# Reshaping a nanobody against ribosome-binding factor A

The target was ribosome-binding factor A from Bacteroidota.

Target sequence: MYTKRQNKVSRMLQKEMALIFQSSGLSIRKEIMITVSLVRVSPDLSIAKVYLSIFAVGLEPLSSAAMEIKETALKEVNRHTIELRKKLAARVRNQLKAVPQIKFFLDDSIDYDENIENLINLK

Starting nanobody, numbered sequentially rather than by an antibody scheme: EVQLVESGGGLVQPGRSLTLSCAASGFTVSDYLMGWYRQAPGKQRELVAAINGQQIYYADSVKGRFTISRDNAKNSIYLQMNSLRPEDTALYYCAAYRNFPGAKYYWGQGTQVTVSS

The predicted pose of the binder on its target:
């Protein structure tokens, strides 16, 4: 169940995080493209789960090699969480009093956990 | 129903240019990673160029010669191919990929590009 406030903040963070990845070295590496599929914030807006779409360029999307590259890329993104959160804070400080803590996930995990909640939100 | 329809292929002399078009229906191109692939006889299909949001990729073999673009109003992507070489000869496919919600990968039927004197 997501409030209007949670949905508004989630959409804002999705947009701003996508812009950060467009400008970062992680998003312009030759072998991967990263974008943000979904952001989910907690009810108190203290934690944001950021689900990433990672495309392993030059590999078949469903291959084991592509999955290894996606998982490695996710680990690299999580190693930079502090830096990425600082960039996010700078971009949204006029809209949010406090920037949530950030956790990054592959969007592969959304489909199994969120299908019912996505249907509820669309209704 | 999803469709990807390529056009613009043909026979051209080395050094000339072609523009490939891919018209999409059944989905919105801006929601997908869109790409151009090519396959020459006896070779594996290779990604030539891709566009995903504002991010663009080119294979090293075409960098500086090929340009991918997206027109959201026409729900289409394009590949401008300049300074064509015989080794660019291949069947060129438009492709669409998304991982969420649910992994989807769509292919067009392909358009032949032949570069020969």
């Amino acid at each position: 169940m997501y409030t209007k406030r949670q949905n508004k903040v989630s959409r804002m963070l999705q947009k701003e995080m996508a812009l950060i990845f467009q400008s970062s070295g992680l998003s312009i590496r030759k072998e991967i493209m990263i974008t943000v599929s979904l952001v989910r914030v907690s009810p108190d807006l203290s934690i944001a789960k950021v689900y990433l779409s990672i495309f392993a360029v030059g590999l078949e999307p469903l291959s084991s090699a592509a999955m290894e590259i996606k998982e490695t890329a996710l680990k690299e993104v999580n190693r930079h969480t502090i830096e990425l959160r600082k960039k996010l804070a700078a971009r949204v400080r006029n809209q949010l009093k406090a920037v949530p803590q950030i956790k990054f996930f592959l969007d592969d995990s959304i489909d199994y956990d969120e299908n019912i909640e996505n249907l509820i939100n669309l209704k | 129903e999803v469709q990807l329809v390529e056009s613009g292929g043909g026979l051209v002399q080395p050094g000339r240019s072609l523009t490939l078009s891919c018209a999409a229906s059944g989905f919105t191109v801006s929601d997908y990673l869109m790409g151009w692939y090519r396959q020459a006889p006896g070779k594996q299909r290779e990604l030539v160029a891709a566009i995903n949001g504002q991010q663009i990729y080119y294979a090293d073999s075409v960098k500086g010669r090929f340009t991918i673009s997206r027109d959201n109003a026409k729900n289409s992507i394009y590949l401008q191919m300049n300074s064509l070489r015989p080794e660019d000869t291949a069947l060129y496919y438009c492709a669409a990929y998304r991982n969420f919600p649910g992994a989807k990968y769509y292919w067009g039927q392909g358009t032949q590009v032949t570069v020969s004197s």

Nothing here was measured: the structures and outcomes are all computer predictions.

## 1. A50R, Y57F and Y97F

In the binder's CDR2, A50 grazed target M33 and Y57 rested on target V57, while Y97 in CDR3 lay against target F55 and P61. With all three replaced, the variant scored far below the starting design and could not be placed reliably on the target. Arginine may have been too bulky for position 50, but no single replacement can be blamed.

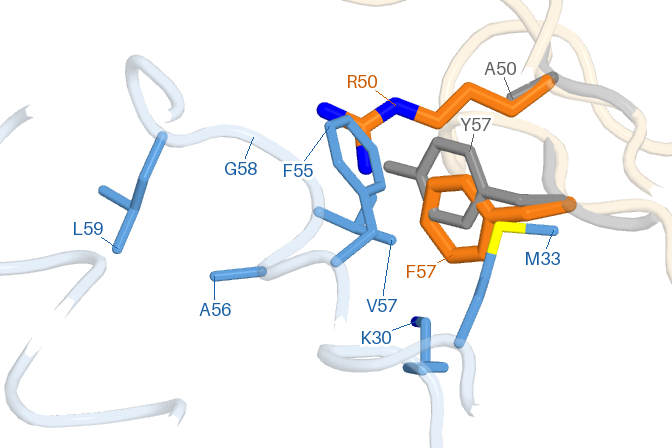
A50R and Y57F laid onto the earlier pose near target M33, F55 and V57, with old side chains gray, new ones orange and target residues blue. Here and below, any dashes link polar atoms that lie close in one sampled model; the text follows the consensus of the predictions, so the two can differ.

## 2. N99T

The binder's N99, in CDR3, hydrogen-bonded to target D107 and D108. Threonine brought a predicted loss, and the starting design remained the running best. The new pose was uncertain, though a shorter, branched side chain would plausibly struggle to reach both aspartates.

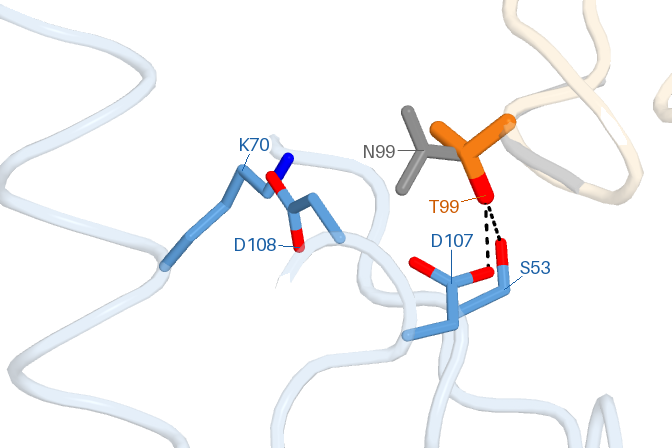
N99T beside target S53, K70, D107 and D108.

## 3. L33Y and A103L

L33 in the binder's CDR1 leaned on target F55, and A103 in CDR3 only just reached target L62. Enlarging both gave a predicted gain, and this variant became the running best.

Y33 kept the F55 contact, added target M33 and S53, and hydrogen-bonded to both the side chain and backbone of S53. L103 settled against target L62. Elsewhere, binder Y105 gained a hydrogen bond to target E60, while CDR2 lost some contact. Both larger residues probably filled spare room, though their contributions cannot be separated.

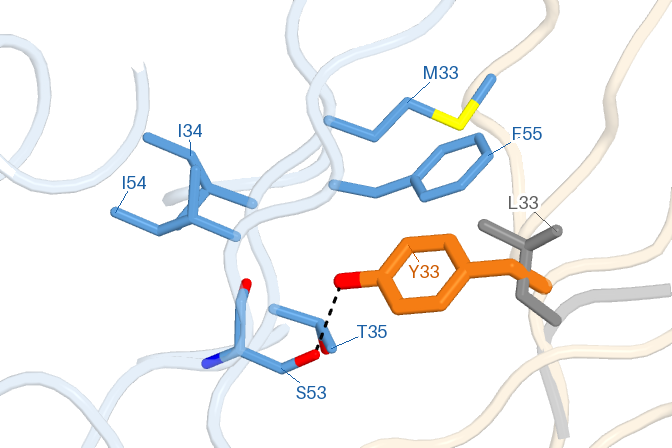
L33Y with target M33, S53 and F55.

## 4. Y105E

The CDR3 residue Y105 lay against target P61 and hydrogen-bonded to target E60. With glutamate there, the nanobody was predicted to bind more weakly than the running best. Both contacts disappeared and E105 sat close to E60, so the likely costs were lost packing and repulsion between negative charges.

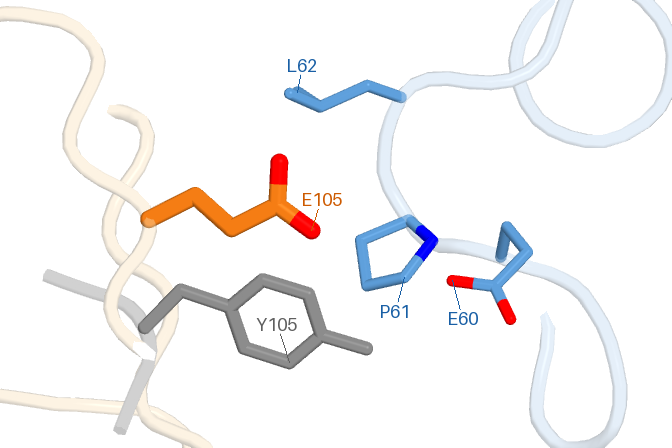
Y105E next to target E60, P61 and L62.

## 5. G53K, Y57H and Y105E

In CDR2, G53 brushed target Q22 and Y57 contacted target V57, while Y105 in CDR3 engaged target E60 and P61. Replacing the three caused a large predicted loss, and no dependable pose emerged. Since Y105E alone had cost less, the CDR2 replacements apparently added harm, perhaps by removing a flexible glycine or weakening a hydrophobic contact.

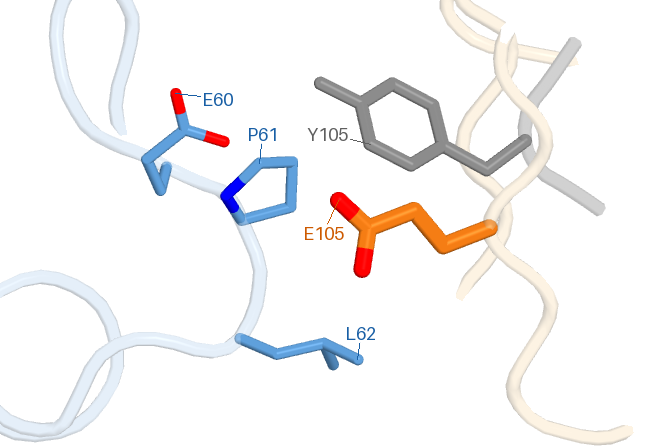
Y105E, one of this variant's replacements, with target E60, P61 and L62.

## 6. N99T

The binder's N99 still bonded to target D107 and D108 when threonine was tried in the design carrying Y33 and L103. This variant scored below the running best. T99 hydrogen-bonded to target S53 and D107 but no longer to D108. New contacts elsewhere, including a salt bridge from binder R45 to target E60, did not compensate, suggesting that asparagine's longer amide suited this polar patch better.

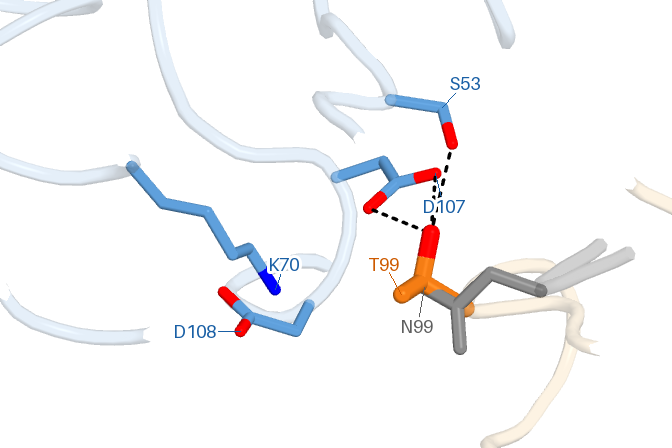
N99T among target S53, K70, D107 and D108.

## 7. P101R

P101, in the middle of the binder's CDR3, had no lasting contact with the target. Arginine put the variant far below the running best and left its placement unresolved. Proline restricts the backbone, so it may have held the loop in shape for its neighbors.

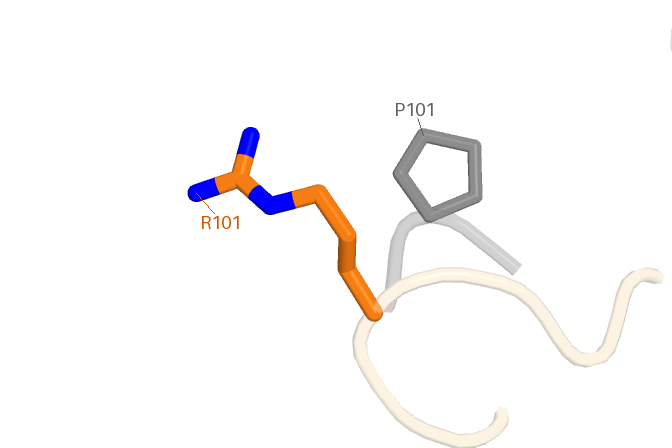
P101R laid onto the earlier pose, with no target residue near enough to draw.

## 8. Y105I

Isoleucine took the place of binder Y105, the partner of target E60 and P61. The predicted loss was large, and the model found no convincing pose. Isoleucine is uncharged, so repulsion could not be the only hazard here. In this design, tyrosine's flat ring or its hydroxyl probably mattered too.

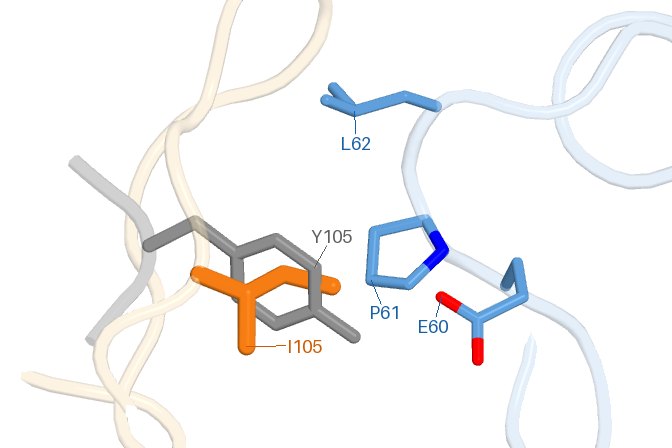
Y105I laid onto the earlier pose beside target E60, P61 and L62.

## 9. N52F, Y97A and Y105E

N52 in CDR2 made only glancing contact with target M33 and T35. In CDR3, Y97 rested on target F55 and P61, and Y105 on target P61, with a hydrogen bond to E60. The triple replacement scored above the running best and took its place.

The nanobody shifted on the target. F52 spread across target M33, T35, S53 and F55, and the small A97 still touched F55 and P61. Framework residue Y37 now met target E60 and hydrogen-bonded to the backbone of target L59, while binder Y33 traded its S53 contacts for P61. E105 lay against target P61 and L62, though still near the negative E60.

Adding a ring at 52 and removing one at 97 plausibly allowed a closer fit. Y105E had been a loss alone, so it may have suited the new pose or simply been carried along.

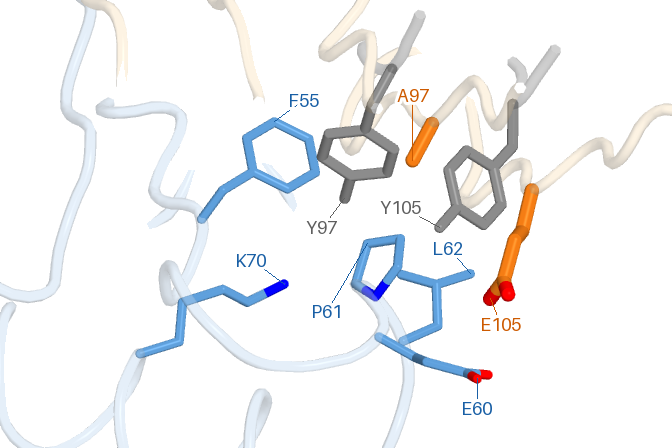
Y105E and Y97A with target F55, E60, P61 and L62.

## 10. A50Y, Y57V and L103N

The binder's A50 skimmed target M33, Y57 lay on target V57, and L103 nestled against target L62 and M67. This variant was predicted to bind far more weakly and had no reliable pose. Crowding at 50, shorter reach at 57 and a polar amide facing hydrophobic residues at 103 were all possible causes.

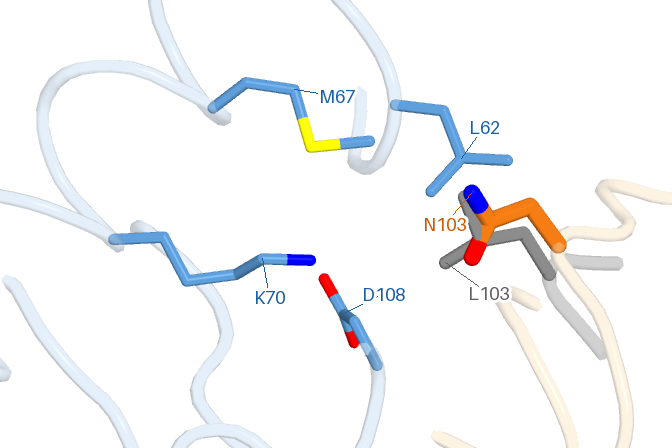
L103N laid onto the earlier pose near target L62 and M67.

## 11. P101R

In the shifted pose, binder P101 still lacked a steady partner on the target. Replacing it with arginine produced a large predicted loss. R101 formed a salt bridge with target D111, but its neighbor F100 lost contact with target D107. This fitted the idea that proline's effect on loop shape was worth more than an added charge pair.

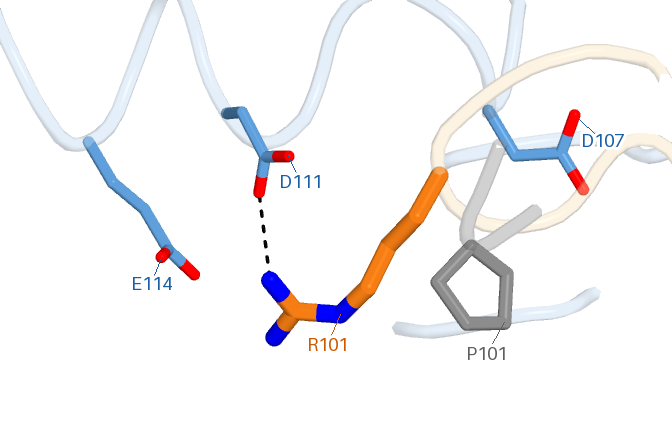
P101R with target D107, D111 and E114.

## 12. D31T and P101R

Neither D31 in CDR1 nor P101 in CDR3 touched the target consistently. Replacing both left the variant below the running best. R101 again paired with target D111, binder F100 again left target D107, and T31 found no stable partner. The loss was milder than with P101R alone, a difference the contacts did not clearly explain.

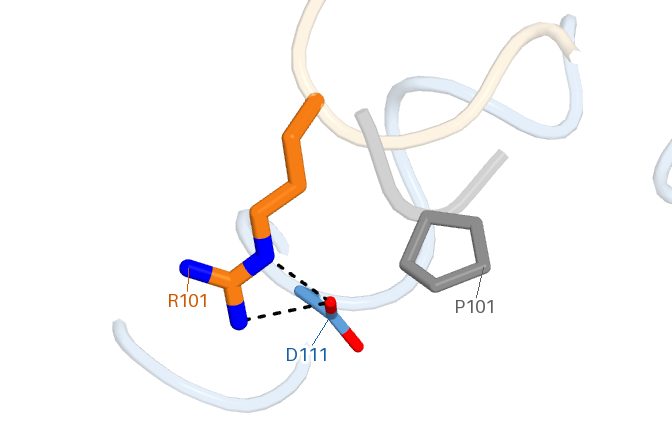
P101R near target D111, with the old binder laid onto the new pose.

## 13. Y57R

Y57, in the binder's CDR2, sat against target V57. With arginine as the only replacement, the nanobody was predicted to bind more tightly and became the running best.

R57 kept the V57 contact, reached target M33 and hydrogen-bonded to the backbone of target I32. Nearby, binder A50 closed in on M33 and binder F52 on target I34. Arginine's long hydrocarbon stem can cover hydrophobic residues while its tip donates a hydrogen bond, which apparently outweighed its closeness to the target's positive R29.

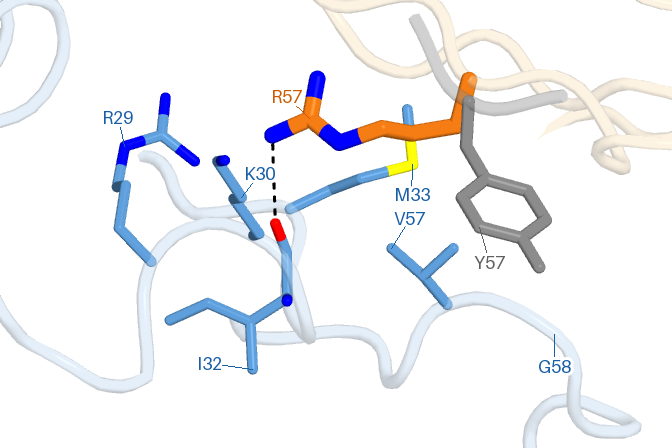
Y57R among target R29, I32, M33 and V57.

## 14. F52Y and F100I

F52 in CDR2 covered target M33, I34, T35, S53 and F55, while F100 in CDR3 lay against target D107, I110 and L119. The double replacement scored far below the running best.

Y52 hydrogen-bonded to S53 but lost I34. I100 kept D107 and met target N115, giving up I110 and L119. Binder N99, which by now bonded to target S53 and the I54 backbone, exchanged those partners for D107. The new hydroxyl may have displaced N99, or isoleucine may have covered too little hydrophobic surface, or both.

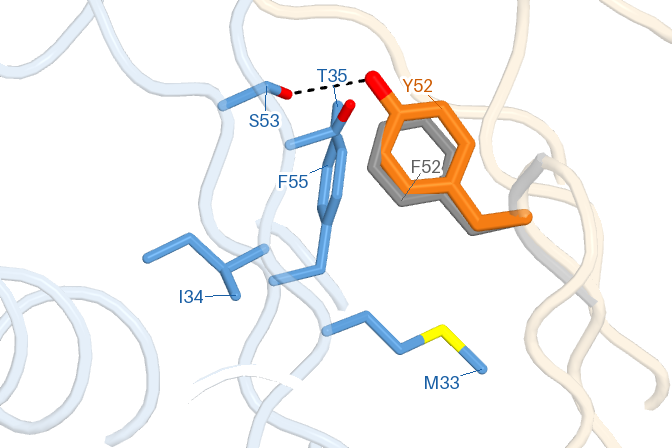
F52Y with target M33, I34, T35, S53 and F55.

## 15. A97Y

This replacement restored the original tyrosine at binder position 97, where alanine touched target F55 and P61. A large predicted loss followed. Y97 kept only P61, and binder Y37 lost its hold on target L59 and E60. The ring probably propped the framework away from that target loop, which supports a role for alanine in the shifted pose.

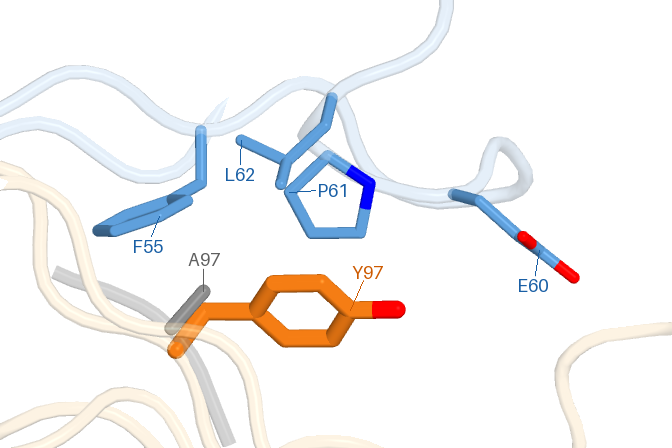
A97Y beside target F55, E60, P61 and L62.

## 16. L103Y

The binder's L103 contacted target L62 and M67. With tyrosine, predicted binding was much weaker than for the running best. Y103 retained only L62, while binder F100 lost target L119 and binder E105 lost a hydrogen bond to the L62 backbone. Leucine seemed to match the space, whereas the larger ring may have pushed CDR3 out of position.

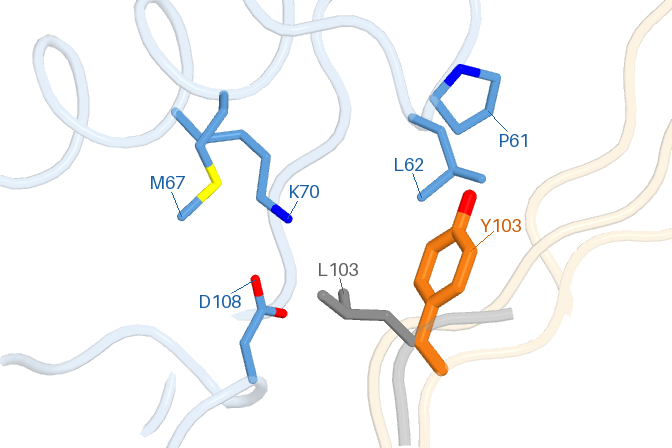
L103Y with target P61, L62 and M67.

## 17. Q55I and I56M

In CDR2, Q55 lay against target M33 and hydrogen-bonded to target R29 and the I34 backbone, while I56 scarcely reached M33. The variant scored below the running best, which was kept.

I55 preserved only the M33 contact, and M56 remained marginal. Binder R57 also lost its bond to the target's I32 backbone. Losing glutamine's hydrogen bonds was the likelier cause, although neither replacement was tested alone.

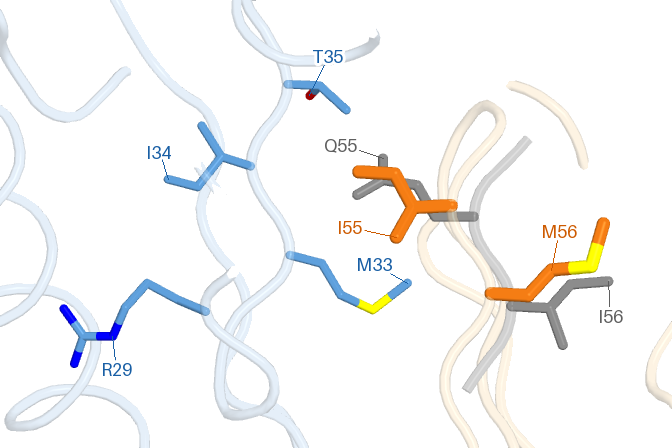
Q55I and I56M near target R29, M33, I34 and T35.

## What this target wants from a binder

The best design overall was variant 13, which scored far above the start and carried L33Y, N52F, Y57R, Y97A, A103L and Y105E.

Final sequence: EVQLVESGGGLVQPGRSLTLSCAASGFTVSDYYMGWYRQAPGKQRELVAAIFGQQIRYADSVKGRFTISRDNAKNSIYLQMNSLRPEDTALYYCAAARNFPGLKEYWGQGTQVTVSS

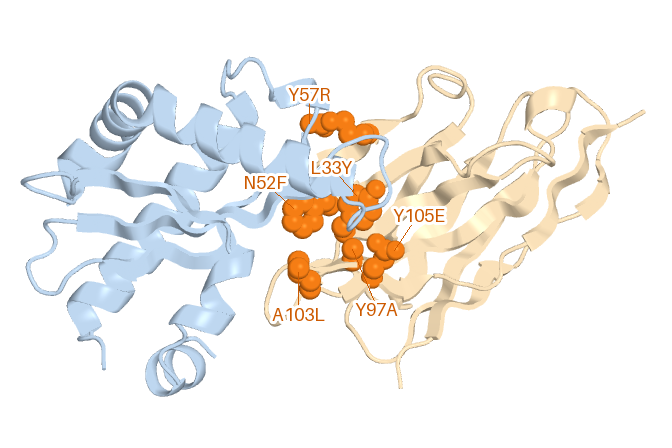
The final complex, with the target pale blue, the binder pale orange and the side chains that differ from the start as orange spheres.

The predictions favor covering the target's strand surface around M33 and F55 with aromatic residues, here binder Y33 and F52, though each arrived with other replacements. At the edge of that patch, they favor long side chains that both pack and hydrogen-bond to the target backbone, as binder Q55 and R57 did.

In CDR3, the final pose favors a small residue at 97, probably so that framework Y37 can reach target L59 and E60. It also favors asparagine at 99 for the polar patch around target S53 and K70, and leucine at 103 against target L62 and M67. Phenylalanine at 100 appears to suit target I110 and L119, while the value of glutamate at 105 remains unproven.

The predictions argue against tyrosine at 97 or 103 in this pose, against threonine at 99, and against trading the binder's P101 for arginine, even when that adds a salt bridge.